The target was a plasmid stabilization system protein of the RelE/ParE family, from Collinsella.

Target sequence: MAYRLSISREAQREYRDIVSYLVDVLRGPQAARHFMSEFERQVSIVRDQPEAFELCHLPELAARGYRSVAVMRYTVLYKVIADRVVIAHIFHQSQDYACLV

Starting nanobody (VHH), numbered sequentially along the chain: QLQLVESGGGLVQAGGSLRLSCTASGSVSGWGWFRQGPGKEREFVAYIVKLIDFTYYADSVKGRFTISRDNAKNTLYLQMNSLKSEDTAVYYCAASRGFDYDDLVWGKGTRVTVSS

The two are predicted to dock like this:
């Protein structure tokens, strides 16, 4: 089944914040480029095979249909809605993000 | 093979403006501008990531430089305003091949000289 990919406004904002943090605060432009590369690679897999990754390990989010994939130290949350894959959020693995979704 | 051709460099007085162009021979997923000043290492200036409609600027150029693109002409632009002597550099267009932002294709560069 071919899926259409959507990236939420929240995920777009979170992506921007992560890249800015890696470059400006950590002074790691190489880390920022690596994050961008891995994000696109993993999103490509998710688009083609959305069930390739497991439901989110947080029970509240799993119950709502969220799946997760790691990109460096970040968790990308996504779900399948009909013929679409929606990239919903990108959080640092250390955040208590269940209450932010 | 993807090729990038820059143009628009030149000599300009401090406070002035220039617009750089970069035309690509093929499709790019993300591309942007880097620069190398005299005796300095190449540094990031600005770029666009198409997938998420994302633009990003180095702190040293925020508010003065604007990156944009024209999809019909397959051309990337860098509008440089309020130029300073510190902006003197060779400016390079770079594009990611596929999704690998660590594997960049580079143009030959265009020289910008800002006189005081």
């Amino acid at each position: 089944m071919a899926y259409r990919l959507s990236i939420s406004r929240e995920a777009q904002r979170e992506y921007r914040d992560i890249v800015s943090y890696l470059v400006d605060v950590l002074r790691g432009p190489q880390a920022a480029r690596h994050f961008m590369s891995e994000f696109e690679r993993q999103v490509s897999i998710v688009r083609d095979q959305p069930e390739a990754f497991e439901l989110c390990h947080l029970p509240e989010l799993a119950a709502r249909g969220y799946r997760s994939v790691a990109v460096m130290r970040y968790t990308v949350l996504y779900k399948v809605i009909a013929d679409r894959v929606v990239i919903a959020h990108i959080f640092h693995q250390s955040q208590d993000y269940a209450c932010l979704v | 093979q993807l090729q990038l051709v820059e143009s628009g460099g030149g000599l300009v007085q401090a406070g002035g403006s220039l617009r750089l162009s970069c035309t690509a021979s093929g499709s790019v997923s993300g591309w942007g501008w880097f620069r190398q000043g005299p005796g300095k290492e190449r540094e990031f200036v600005a770029y666009i990531v198409k997938l998420i409609d994302f633009t990003y600027y180095a702190d040293s150029v925020k508010g003065r430089f604007t990156i944009s693109r024209d999809n019909a002409k397959n051309t990337l632009y860098l509008q440089m305003n309020s130029l300073k002597s510190e902006d003197t550099a060779v400016y390079y267009c770079a594009a990611s091949r596929g999704f690998d932002y660590d594997d960049l294709v580079w143009g030959k560069g265009t020289r910008v000289t800002v006189s005081s």

All structures and outcomes below were predicted by a structural model and, though plausible, have not been checked by experiment.

## Variant 1: F99H/Y101F

Binder F99 lay against target E40, while binder Y101 touched target R33, M36, S37 and E40 and hydrogen-bonded to E40. Both made backbone hydrogen bonds to target S37. With F99H/Y101F, predicted binding was improved, and this became the best design so far.

Both backbone bonds survived. H99 also reached target R41, F101 gave up the R33 contact and the E40 bond, and binder L51 gained target F39. The tyrosine hydroxyl seemed dispensable, though neither mutation could be credited alone.

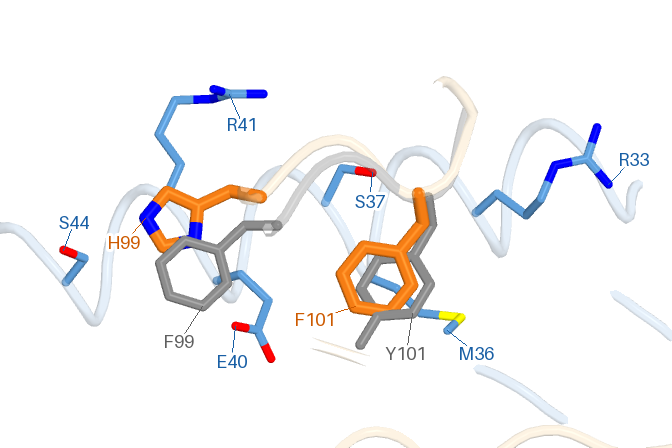
F99H/Y101F beside target R33, M36, S37, E40 and R41, with old side chains gray, new ones orange and target residues blue. In every panel, a dashed line is a polar contact in that particular model; the text follows the consensus of the predictions, so the two can differ.

## Variant 2: F54V/D102L

Binder F54 rested on target Y15, R16 and V19, and binder D102 formed a salt bridge with target R33. F54V/D102L came out ahead in the prediction and was carried forward.

V54 kept Y15 and R16, while L102 lay against target R33 and H34. Binder I52 gained a backbone hydrogen bond to target Q12, and binder Y56 traded target V23 for R16. The smaller valine may have let its loop settle, or leucine's packing may have outweighed an exposed salt bridge.

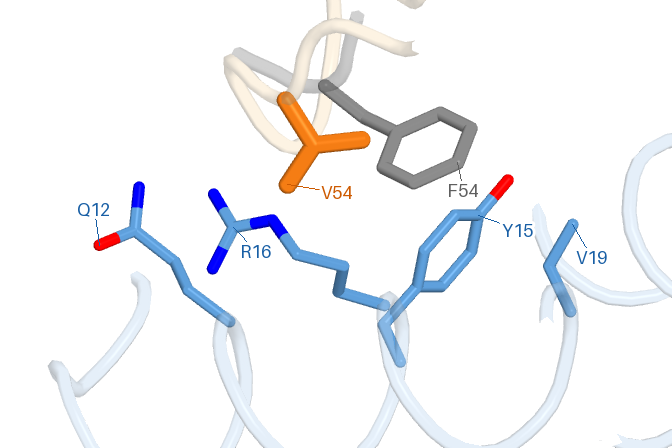
F54V beside target Q12, Y15, R16 and V19.

## Variant 3: F101W/L102S

This pair enlarged binder F101, which touched target M36 and E40, and put a small polar residue in place of binder L102, which touched target R33 and H34. The modelled interaction got weaker.

W101 added contact with R33 and a hydrogen bond to E40, but S102 only grazed R33. Lost packing at 102 possibly cost more than the larger ring supplied.

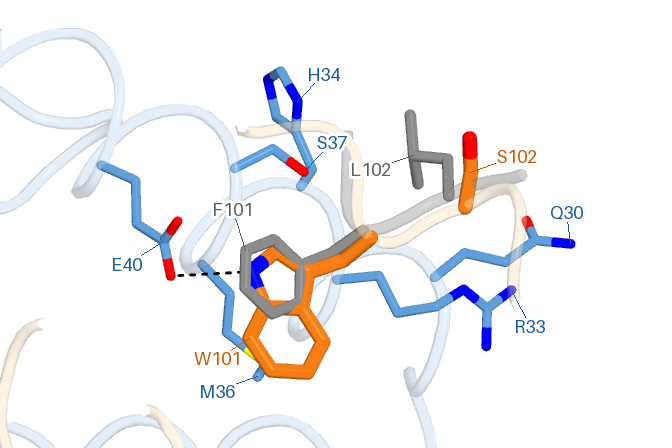
F101W/L102S near target R33, H34, M36 and E40.

## Variant 4: F101M/L102T

Flexible methionine replaced the binder's F101 ring over target M36 and E40, and threonine replaced L102 beside target R33 and H34. Predicted binding was greatly reduced.

M101 kept the ring's contacts and its backbone bond to target S37, whereas T102 no longer reached H34. These modest changes did not explain the size of the drop.

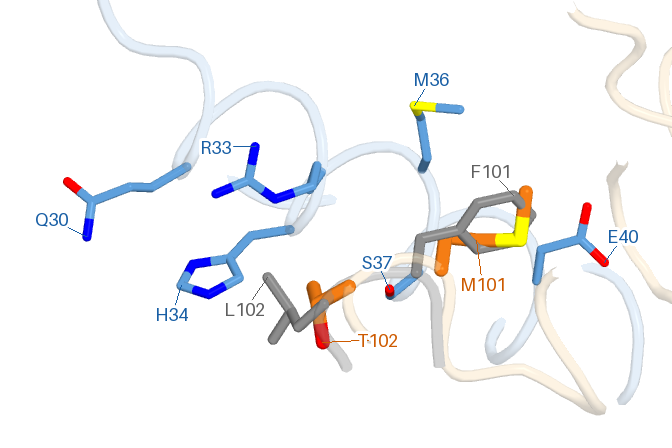
F101M/L102T near target R33, H34, M36, S37 and E40.

## Variant 5: F101R/L102Y

Here a positive charge went where binder F101 met target M36 and E40, and an aromatic ring where binder L102 met target R33 and H34. The variant finished far behind in the prediction.

The model could not place the binder reliably. Arginine may have been a poor partner for the nonpolar M36 despite the acidic E40 nearby, but the two mutations were not separated.

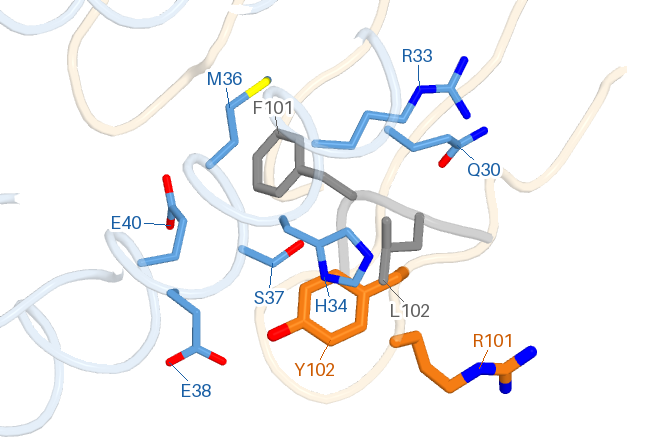
F101R/L102Y laid onto the earlier design's pose, with target R33, H34, M36 and E40.

## Variant 6: I52Y

Binder I52 sat among target I7, Q12, Y15 and F39, with a backbone hydrogen bond to Q12. I52Y was far inferior by the score.

No dependable binding pose emerged. The largely hydrophobic recess around the isoleucine probably lacked room for a long, rigid ring with a polar tip.

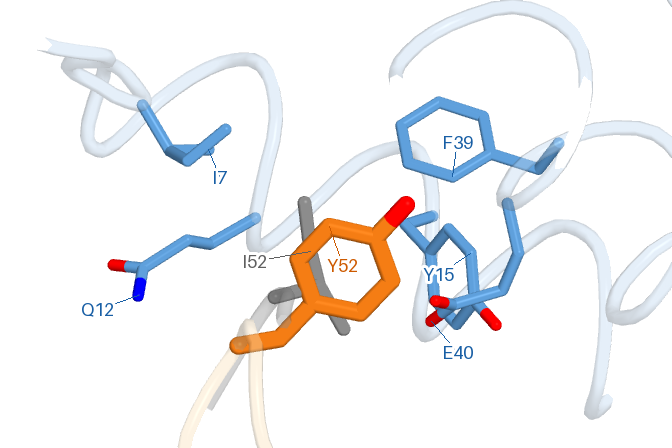
I52Y overlaid on the earlier design's pose, among target I7, Q12, Y15 and F39.

## Variant 7: F101L

Binder F101, which contacted target M36 and E40 and made a backbone bond to S37, was changed alone to leucine. Predicted binding was reduced.

L101 still touched M36 and E40 but lost the S37 bond. Binder L102 and Y56 lost target H34 and R16, respectively, although binder T55 gained a backbone bond to R16. Hydrophobicity alone seemed insufficient, and the flat ring may have seated the loop better against the target helix.

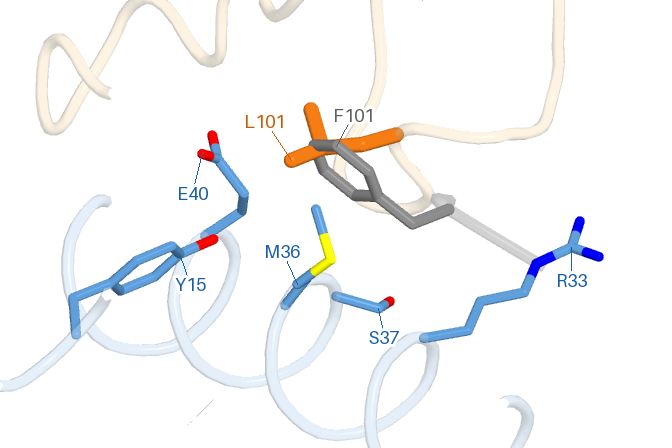
F101L beside target R33, M36, S37 and E40.

## Variant 8: G98Y/L102R

Binder G98 only brushed target E40, while binder L102 leaned on target R33 and H34. With G98Y/L102R, the modelled interaction got much weaker.

The pose was too uncertain to assign contacts. R102 could have been repelled by target R33, and a ring in place of glycine could have disturbed the loop.

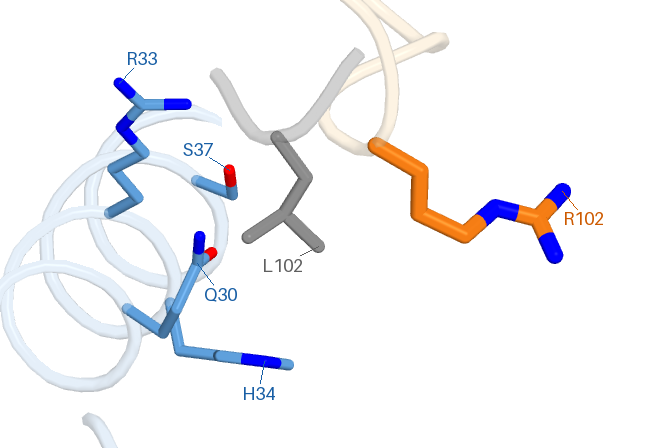
L102R laid onto the earlier design's pose, near target Q30, R33, H34 and S37.

## Variant 9: L51N/L102I

Binder L51 was tucked against target L5, F39, E40 and V43, and binder L102 against target R33 and H34. L51N/L102I made the first polar and shifted the branch of the second. It came out far behind in the prediction.

There was no trustworthy pose. Burying an amide in a mostly nonpolar patch seemed the likelier cause, though I102 may have contributed.

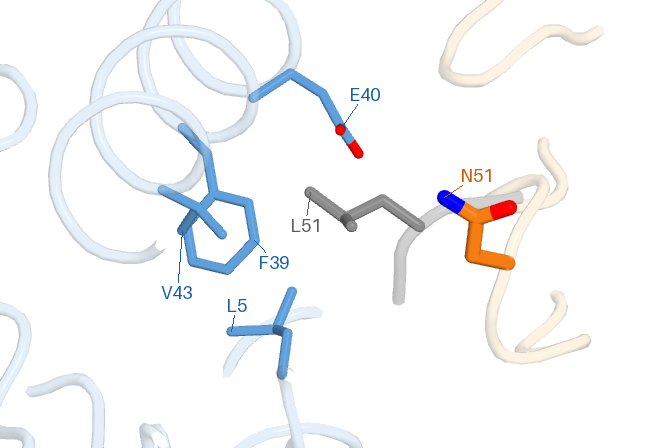
L51N beside target L5, F39, E40 and V43.

## Variant 10: V54S

Serine replaced binder V54, which lay on target Y15 and R16. Predicted binding was sharply reduced.

The model settled on no reliable arrangement. Valine's methyl groups had presumably covered the Y15 ring and the aliphatic stem of R16 in a way that a small, polar serine could not.

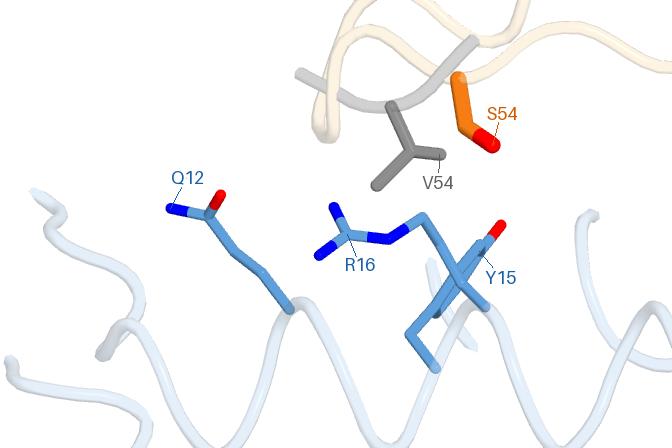
V54S beside target Q12, Y15 and R16.

## Variant 11: Y56W

Binder Y56, in contact with target R16 and V19, became tryptophan. The variant was superior by the score and took over as the best design so far.

W56 kept both contacts, added target Y15, and hydrogen-bonded to target S20 and the backbone of R16. The broader indole probably covered more of this helix while still offering a hydrogen-bond donor.

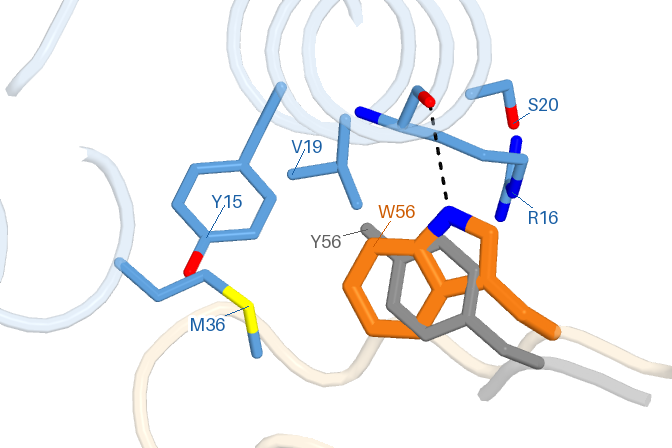
Y56W against target Y15, R16, V19 and S20.

## Variant 12: I52R

Arginine took the place of binder I52 amid target I7, Q12, Y15 and F39. The modelled interaction became far weaker.

The binder could not be positioned with confidence. Like tyrosine, arginine was probably too large for this recess, and burying its charge would have added a further cost.

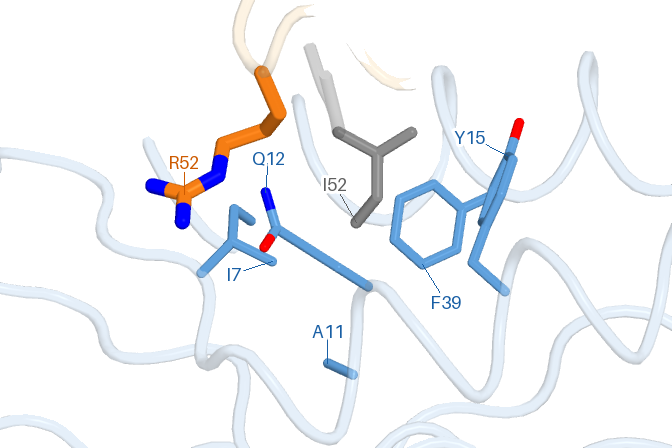
I52R overlaid on the earlier design's pose, among target I7, A11, Q12, Y15 and F39.

## Variant 13: G98R/L102Y

Binder G98 had only marginal contact with target E40, and binder L102 by now touched just target R33. G98R/L102Y improved predicted binding, and both mutations were kept.

Y102 spread across target R33, H34 and S37 and hydrogen-bonded to H34, whereas R98 hardly reached E40. Binder S29 gained a hydrogen bond to E40, binder V49 met target Y15, and the backbone bond of binder H99 moved from S37 to E40. Binder W56 lost its bond to the target R16 backbone. The contacts pointed to Y102, though an indirect effect of R98 remained possible. In hindsight, F101R looked the likelier problem in variant 5.

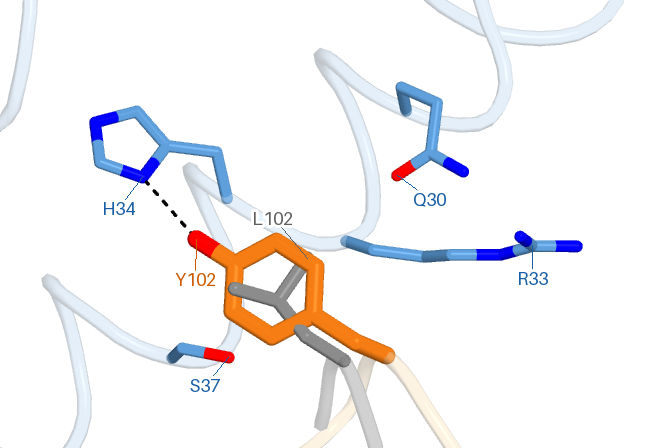
L102Y beside target Q30, R33, H34 and S37.

## Variant 14: L51I/F101V

Binder L51 touched target L5, F39, E40 and V43, and binder F101 now spanned target R33, M36, S37 and E40. L51I/F101V put beta-branched side chains at both sites. By the score, it was much inferior to the best design so far.

No pose was reliable. Valine was probably too short to replace the ring, in line with F101L, while the effect of isoleucine remained unresolved.

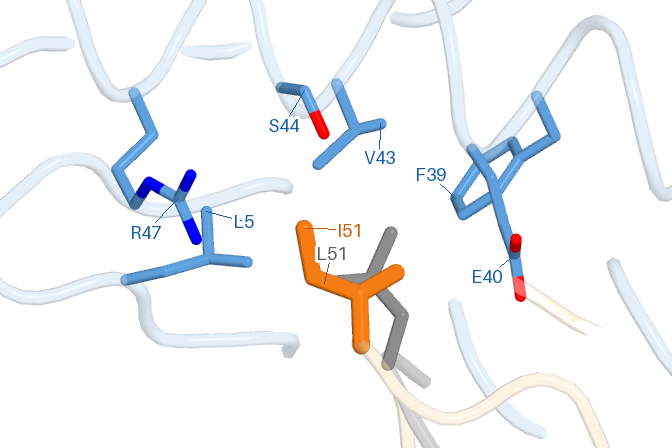
L51I among target L5, F39, E40 and V43.

## Variant 15: I52T/D53Y

Binder I52 filled the space between target I7, Q12, Y15 and F39, while its neighbor D53 just skimmed Q12. I52T/D53Y fell far behind in the prediction.

The binding geometry was uncertain. Threonine may have underfilled the recess and made it too polar, although the bulky Y53 could also have interfered.

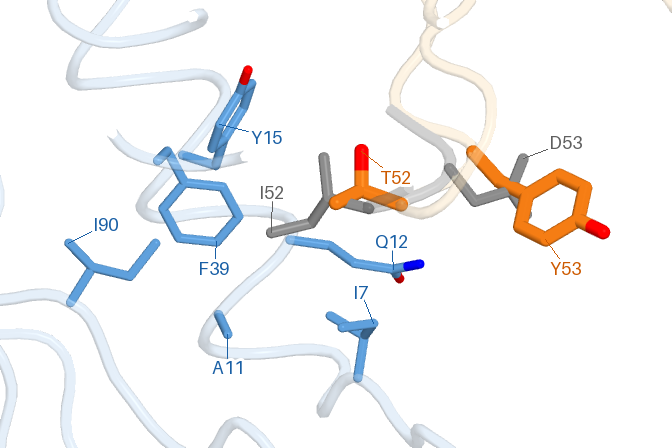
I52T/D53Y laid onto the earlier design's pose, with target I7, Q12, Y15 and F39.

## Variant 16: W56Y/Y102D

Binder W56 covered target Y15, R16 and V19 and bonded to S20. Binder Y102 covered target R33, H34 and S37 and bonded to H34. Returning both to their starting residues made the modelled interaction much weaker.

Y56 retained only R16 and V19, D102 made only a salt bridge with R33, and binder T55 lost its backbone bond to R16. The charge pair apparently could not offset lost packing and hydrogen bonds on both target helices.

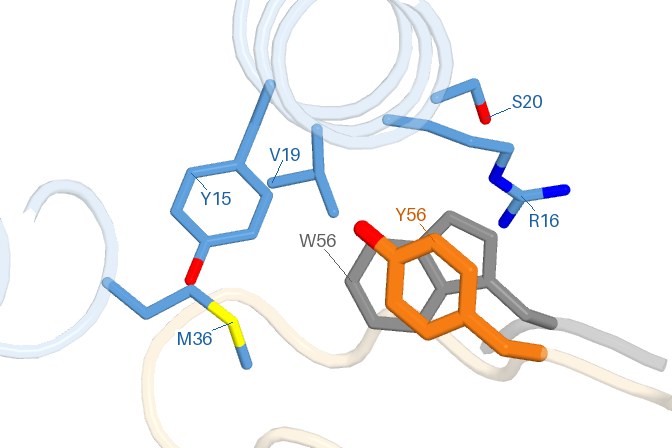
W56Y against target Y15, R16, V19 and S20.

## Variant 17: V54Y

Binder V54, at this point touching target Q12, Y15 and R16, was enlarged to tyrosine. Predicted binding was greatly reduced.

Y54 touched only R16. Binder V49 lost target Y15, binder I52 lost target I7, and binder L51 shifted from target L5 to I7. The ring seemed to displace the neighboring hydrophobic residues. Together with V54S, this suggested a need for a compact, nonpolar side chain.

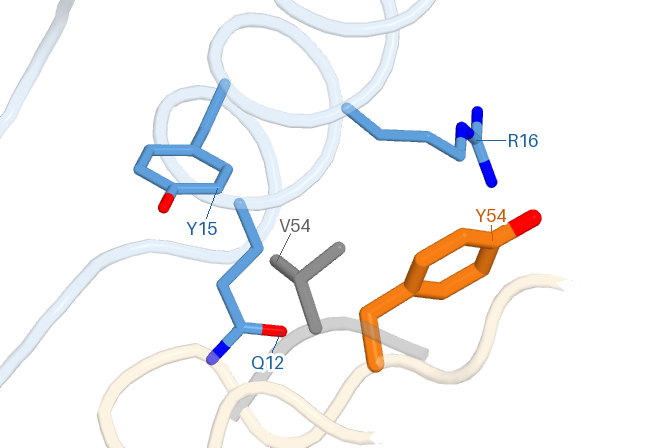
V54Y beside target Q12, Y15 and R16.

## Variant 18: W56Y/F101N

Tyrosine replaced binder W56 along target Y15, R16, V19 and S20, and asparagine replaced binder F101 over target R33, M36, S37 and E40. The pair was far inferior by the score.

The model gave no credible pose. Tyrosine had already trailed tryptophan at 56, and asparagine probably compounded this by removing nonpolar cover from M36.

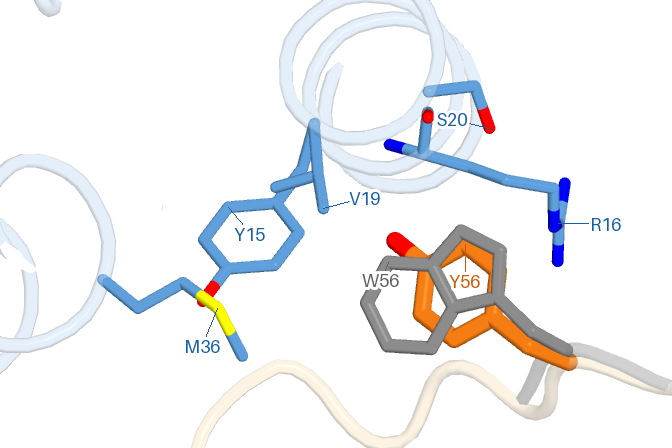
W56Y overlaid on the earlier design's pose, with target Y15, R16, V19, S20 and M36.

## Variant 19: F101Y/Y102D

This pair added a hydroxyl to binder F101, lying on target R33, M36, S37 and E40, and put aspartate in place of binder Y102, lying on target R33, H34 and S37. It came out behind in the prediction.

Y101 kept the ring's contacts and added a hydrogen bond to E40, but D102 touched only R33. Binder W56 regained its bond to the target R16 backbone, and binder V49 lost target Y15. Losing the ring at 102 plausibly outweighed the added bonds, though the mutations were not separated.

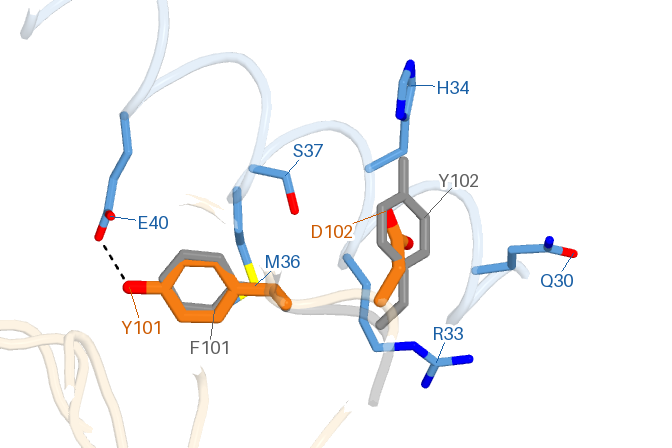
F101Y/Y102D near target R33, H34, M36, S37 and E40.

## The overall best design

Variant 13 was the best overall and came out far ahead of the start in the prediction. It carried F54V/Y56W/G98R/F99H/Y101F/D102Y, and its interface was modelled with confidence.

Final sequence: QLQLVESGGGLVQAGGSLRLSCTASGSVSGWGWFRQGPGKEREFVAYIVKLIDVTWYADSVKGRFTISRDNAKNTLYLQMNSLKSEDTAVYYCAASRRHDFYDLVWGKGTRVTVSS

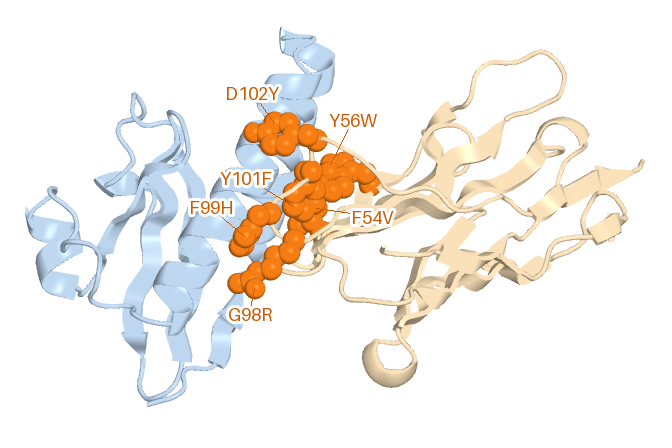
The whole final complex, with the target pale blue, the binder pale orange and side chains that differ from the start as orange spheres.

## What the target wanted from a binder

The predictions favored closely fitting aliphatic residues at binder positions 51, 52 and 54: leucine against target L5, F39 and V43, isoleucine among target I7, Q12, Y15 and F39, and valine on target Y15 and R16. Nearby, they preferred tryptophan to tyrosine at binder position 56, where it covered target Y15, R16 and V19 and bonded to S20.

On the other target helix, they favored binder F101 over target M36 and E40, with a backbone bond to S37. Binder Y102 on target R33, H34 and S37, and binder H99 on target E40 and R41, completed that side. Both arrived in paired mutations, as did R98, so their separate contributions were less certain.

The predictions argued against bulky or charged residues at binder position 52, serine or a large ring at 54, and loss of the ring at 101. Paired mutations also cautioned against polar residues at 51 and 52. Variants that gained a salt bridge or hydrogen bond while giving up packing elsewhere tended to come out behind, so in this model a snug nonpolar fit appeared to matter most.